Shaping a minibinder for Regulator of G-protein signaling 1

The binder covers a largely helical surface of Regulator of G-protein signaling 1 from the meerkat, Suricata suricatta, where aromatic and aliphatic side chains lie among scattered charges. It has 63 residues, and its first helix makes most of the contacts, supported by the second.

Target sequence: DRSKAQFYRSLSSCVTVDRCVWLQIIGQDVFGSFLKSEFSEENIEFWLACEDYKKTESDLLHCKAEKIYKAFVHSDAAKQINIDFRTRESTAKKIKAPTPTCFDEAQKVIYTLMEKDSYPRFLKSSVYLNLLNELQANSLK

Starting binder: QKTKKEKEQLEAKLALLAVAFMMIFQKFYSNGGNMSDEELKELVKRLKETIKEIEEVMEKLEQ

Backbone model:
């Protein structure tokens, strides 16, 4: 909250809200294309669903929690994320009486996976190298 | 009045910067309330640097 206020003051002094949203969408699309090439796009999809879930009105939480759980967390989920058994079991327990924080633990695990595993591989990927080569080729002229 | 190559270069740079920008936000949202002062200071520094480069690119694209 002190940290949040300081971060947002720094952000608002430098960029408008509309531009911030567009930049995040662009970043999500580019990084998502890389994750799709690795058959792991469910990771960013889950992360984004959890962010949307936190903004959901209390009378809709149960419906959205069940939807996210069935799509990403359940042992039979079509887009099952790779989390440890304890995290999966804890999440399953929490969604029986959903709160805005019931996916926070799973979301942190998936974020950490993307930060420590997927992103370094993105920096070595053809998606990244093609963009970098385009920059270098144009700057040599 | 930009050449096609100049526009493509700026768009590629924007794409790379947008990914870095997104990663800064994801880190903040995932850890924001529990960051140390040192961690937050470094994240804000990365944010300001990234935004400065983005503004330079956006200015050139909007011309």
């Amino acid at each position: 909250d002190r940290s949040k206020a300081q971060f947002y003051r720094s952000l608002s002094s430098c960029v408008t809200v509309d531009r911030c949203v567009w930049l995040q969408i662009i970043g999500q699309d580019v990084f998502g294309s890389f994750l799709k090439s690795e058959f792991s796009e469910e990771n960013i999809e889950f992360w984004l669903a959890c962010e949307d879930y936190k903004k959901t009105e209390s009378d809709l939480l149960h419906c959205k929690a069940e939807k996210i759980y069935k799509a990403f967390v359940h042992s039979d989920a079509a887009k099952q994320i790779n989390i440890d058994f304890r995290t999966r079991e804890s999440t399953a327990k929490k969604i029986k009486a959903p709160t805005p924080t019931c996916f926070d633990e799973a979301q942190k695990v998936i974020y950490t996976l993307m930060e420590k595993d997927s992103y370094p591989r993105f920096l070595k990927s053809s998606v990244y190298l093609n963009l970098l080569n385009e920059l270098q080729a144009n700057s040599l002229k | 009045q930009k050449t096609k190559k100049e526009k493509e270069q700026l768009e590629a740079k924007l794409a790379l910067l947008a990914v870095a920008f997104m990663m800064i936000f994801q880190k903040f949202y995932s850890n924001g309330g529990n960051m140390s002062d040192e961690e937050l200071k470094e994240l804000v520094k990365r944010l300001k640097e990234t935004i400065k480069e983005i503004e330079e690119v956006m200015e050139k694209l909007e011309q």

However plausible they seem, all structures and binding effects here are computed, not measured. Each variant is made from the current lead, initially the starting design, and compared with it. Replacements are always in the binder.

1. What do F21V and Q26W do in the first helix? Predicted binding is much weaker. In the lead, F21 lies against the target's L11, C20, L23 and Q24, and Q26 against its W47 and Y111. The variant cannot be placed reliably. Valine may leave a gap, or tryptophan may crowd its neighbours.

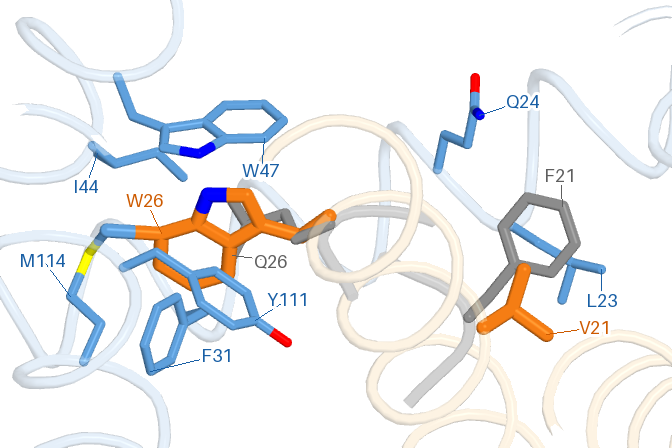
Q26W and F21V near the target's L23, Q24, W47 and Y111, with old side chains gray, new ones orange and target residues blue. These views use one predicted model apiece and draw its polar contacts as dashes; the discussion ignores those that don't recur across predictions.

2. How does the binder fare with M23F, F25L and F28H? It underperforms badly in silico, with no dependable binding geometry. M23 normally meets the target's E115 and Y119, while F25 and F28 both touch its F7. Disturbing that aromatic cluster is one possible cause; putting a rigid ring in place of flexible methionine is another.

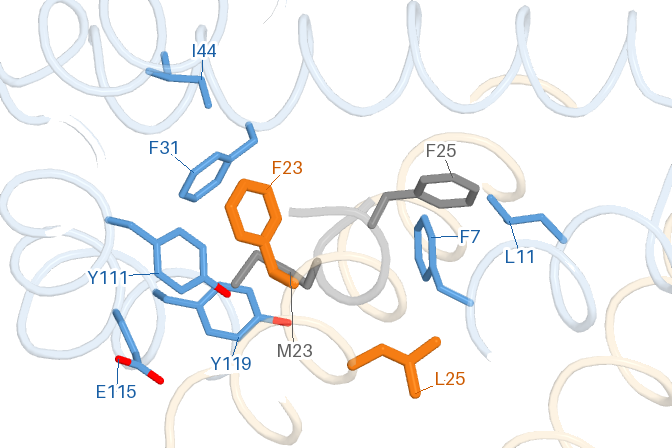
M23F and F25L with the target's F7, L11, E115 and Y119.

3. What if M22S is paired with F28L? This variant is expected to be a much weaker binder. The lead rests M22 on the target's G27, Q28 and F31, and F28 on its S3, K4, F7 and Y8. The new contacts are uncertain, but both smaller side chains probably bury less surface.

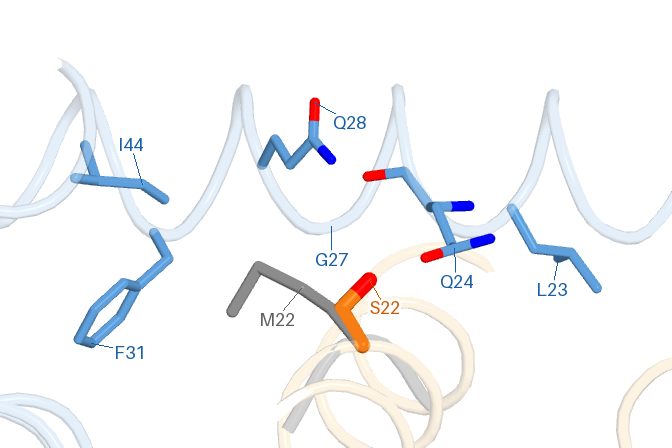
M22S, overlaid on the earlier pose, by the target's G27, Q28 and F31.

4. Does M58L alone make a difference? It is predicted to diminish binding. M58, in the second helix, touches the target's R19. Branched leucine may adapt less readily here, though without a trustworthy pose the cause stays open.

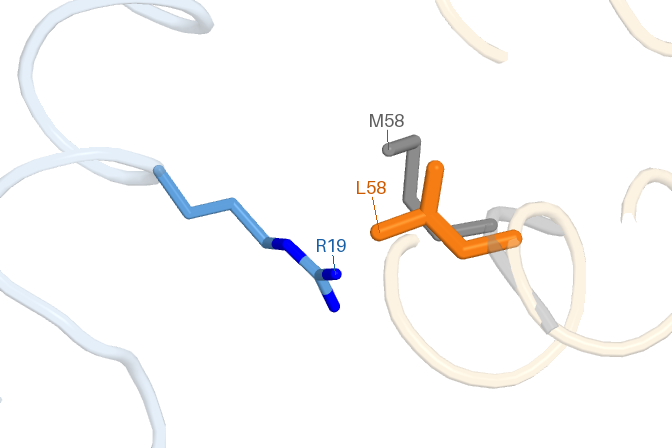
M58L, superimposed on the earlier pose, beside the target's R19.

5. What comes of K13Q with F28Y? The result is a poorer predicted binder whose placement is uncertain. K13 originally leans on the target's L135, and F28 sits among its S3, K4, F7 and Y8. Tyrosine's hydroxyl might be awkward to bury there, but either replacement could be responsible.

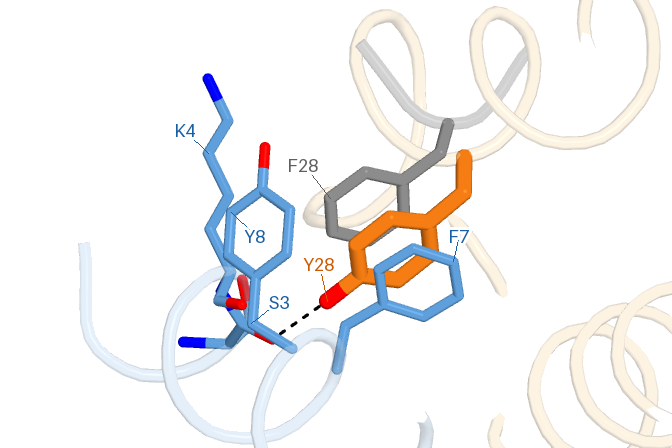
F28Y among the target's S3, K4, F7 and Y8.

6. How do Q26L, N31E and M58L work together? They are predicted to boost binding greatly, and all three enter the current lead. L26 keeps glutamine's contacts with the target's W47 and Y111 and adds its I44 and M114, suggesting a better match to this nonpolar patch. L58 touches the target's W22 as well as R19. N31 only grazed the target, and E31 sits near its E115, a potentially repulsive pairing. L26 is an appealing explanation, especially as M58L alone fared worse, but its effect is not isolated.

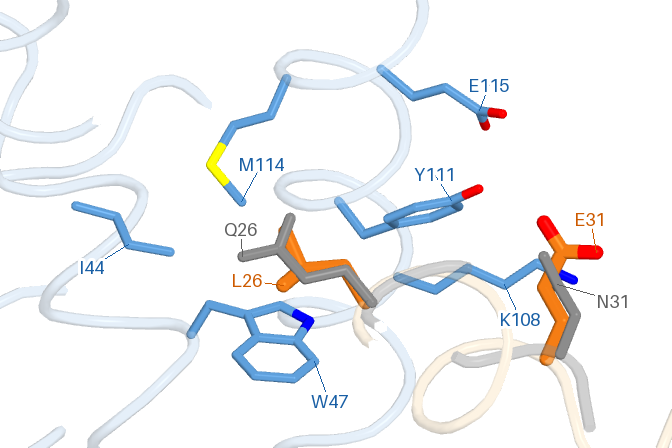
Q26L and N31E with the target's I44, W47, Y111, M114 and E115.

7. What follows from Y29R and I51V? The variant outperforms the current lead in silico and takes its place. R29 gives up tyrosine's hydrogen bond to the target's Y8, stays against its W47 and forms a salt bridge with its E51. That attraction may outweigh repulsion from the target's nearby K4 and K54. In the second helix, V51 keeps contact with the target's C14 but loses its V15.

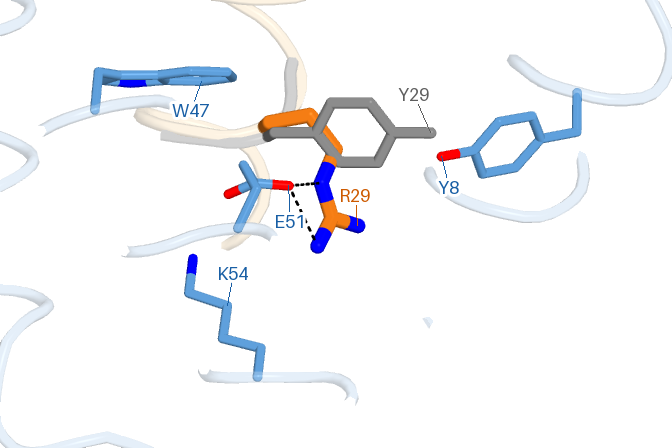
Y29R beside the target's Y8, W47, E51 and K54.

8. Where do L16V and R29V leave the design? Predicted binding is about the same, so the lead stays. V16 adds the target's Y128 to an existing contact with its F122, while V29 retains the target's W47 but loses the salt bridge. A gain and a loss may be cancelling.

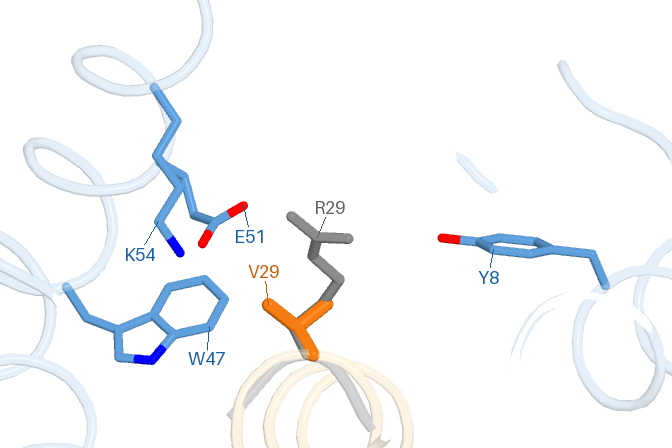
R29V with the target's Y8, W47, E51 and K54.

9. What is the effect of L16Q with A18Y? Predicted binding is weaker. Q16 leaves the target's F122 for its L123 and Y128, hydrogen bonding to the latter, and Y18 reaches beyond the target's I26 to its L23 and L132. However, the binder shifts: its V19 loses the target's G27, and its F21 loses the target's L11 and Q24. The new contacts seem to come at the expense of the central fit.

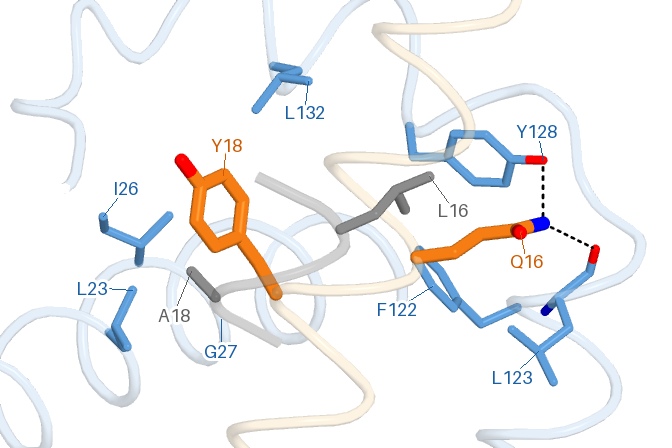
L16Q and A18Y near the target's L23, I26, F122 and Y128.

10. How about M22H, L40T and L58D? This is a far poorer predicted binder, with no reliable pose. In the lead, M22 covers the target's G27, Q28 and F31, L40 meets its S3, Q6 and F7, and L58 its R19 and W22. Making all three more polar probably sacrifices hydrophobic packing, even though aspartate could in principle pair with the arginine.

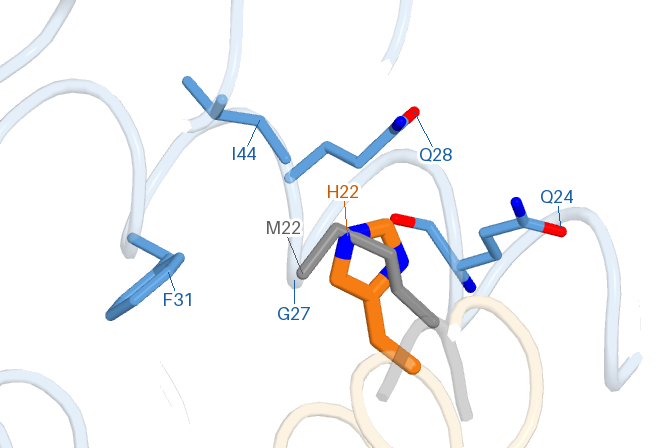
M22H by the target's G27, Q28 and F31.

11. What does L16V do by itself? The variant is expected to be a stronger binder and becomes the current lead. Leucine touched the target's F122, whereas valine touches its Y128 too, so the compact side chain seems to fit these rings better. Comparison with variant 8 implies that R29V cancelled this benefit.

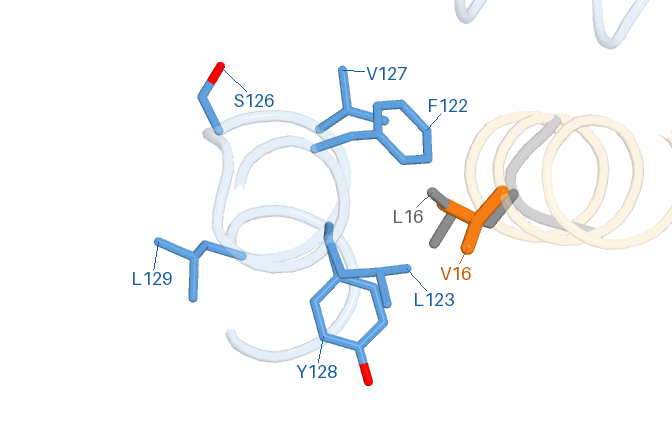
L16V next to the target's F122 and Y128.

12. What happens with A15W, V16T and F28V? Together they are predicted to diminish binding sharply, and the binder's position becomes unclear. A15 faces the target's V30, where tryptophan may lack room. Threonine brings a hydroxyl to the spot where V16 meets the target's F122 and Y128, and V28 lacks the ring that lay against its K4, F7 and Y8. Any of these could contribute.

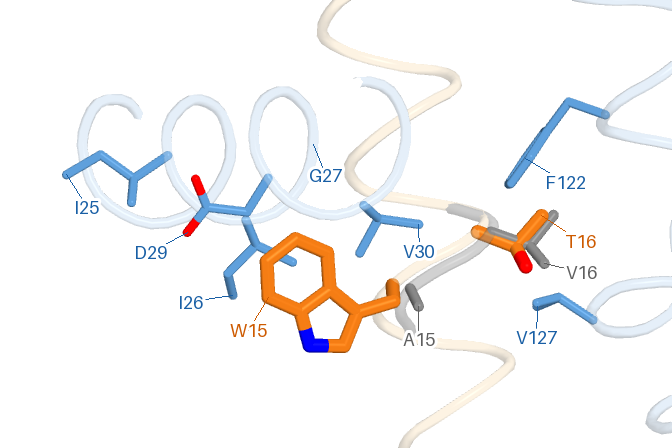
V16T and A15W, laid over the earlier pose, near the target's I26, V30 and F122.

13. How does a variant with A15S, F21I and L26V compare? It underperforms in silico by a wide margin. S15 still meets the target's V30, and V26 its W47 and Y111. I21, however, only brushes the target's L23, where phenylalanine engaged its L11, C20, L23 and Q24. That loss is the likeliest cause, and a new hydrogen bond from binder K27 to the target's Y111 does not rescue the variant.

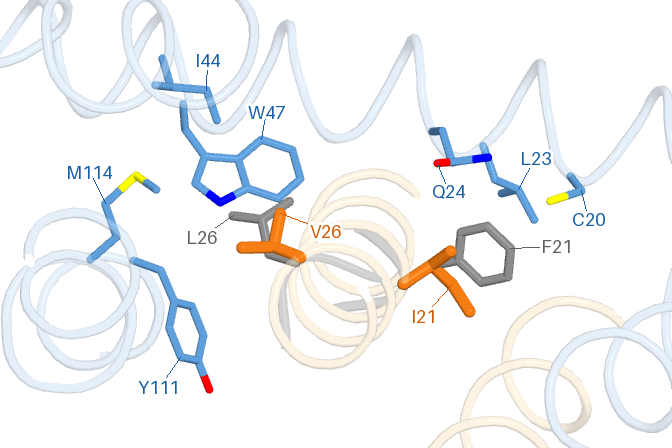
L26V and F21I with the target's C20, L23, Q24, W47 and Y111.

14. What changes with F28I, R29M and L43M? The design is expected to be a weaker binder. I28 keeps the target's K4 and F7 but loses its Y8. M29 touches the target's K4, Y8 and W47 but cannot form the salt bridge, and M43 lets go of its F7. These losses apparently outweigh a new backbone hydrogen bond from binder G32 to the target's S3.

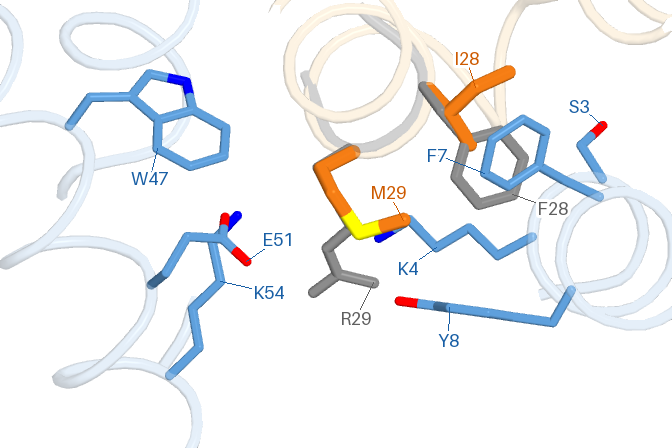
R29M and F28I among the target's K4, F7, Y8, W47 and E51.

15. What results from L14K, M22A and K27M? Predicted binding is far weaker, and no convincing pose emerges. In the lead, L14 hardly reaches the target and K27 rests on the target's Y111. Trimming M22 may matter most, since alanine is unlikely to span the target's G27, Q28 and F31.

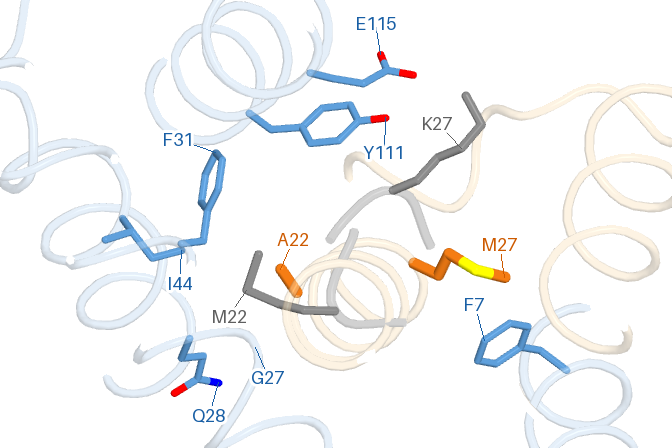
M22A and K27M, overlaid on the earlier pose, with the target's G27, Q28, F31 and Y111.

16. Does K41Q in the second helix matter? Predicted binding is essentially unchanged, and the replacement is not kept. This fits the position, where neither lysine nor glutamine makes lasting contact with the target.

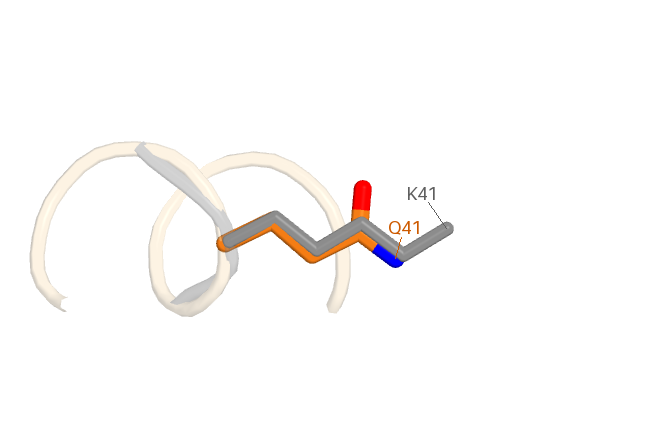
K41Q, with no target residue near enough to draw.

The best design is variant 11, which carries L16V, Q26L, Y29R, N31E, I51V and M58L. It far outperforms the start in silico, and its interface is modelled with confidence.

Final binder: QKTKKEKEQLEAKLAVLAVAFMMIFLKFRSEGGNMSDEELKELVKRLKETVKEIEEVLEKLEQ

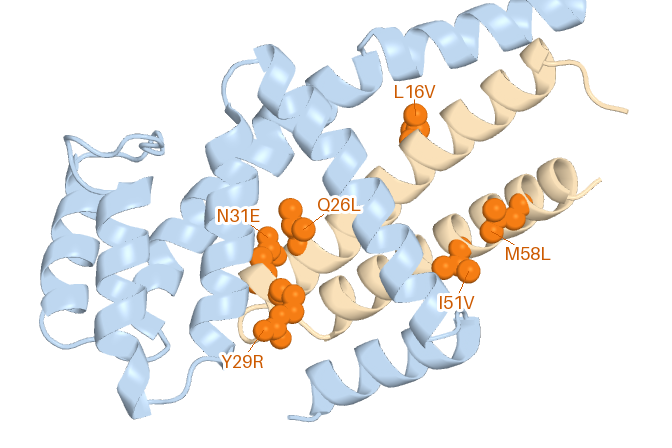
The final complex, with the target pale blue, the binder pale orange and side chains that differ from the start as orange spheres.

The predictions favor a first helix with a closely fitted hydrophobic face: F21 against the target's L11, C20, L23 and Q24, M22 across its G27, Q28 and F31, and F25 and F28 around its F7. Every variant altering these positions has weaker predicted binding, although each also carries other replacements. The second helix adds L40, L43 and L47 around that same target ring.

Elsewhere they favor leucine at 26 against the target's W47 and Y111, arginine at 29 beside its E51, and valine at 16 against its F122 and Y128, the only gain shown by a single replacement. Judging from combined replacements, they discourage bulky rings at binder positions 15, 18 and 26, polar side chains at 16, and smaller or more polar ones at 21, 22 and 28.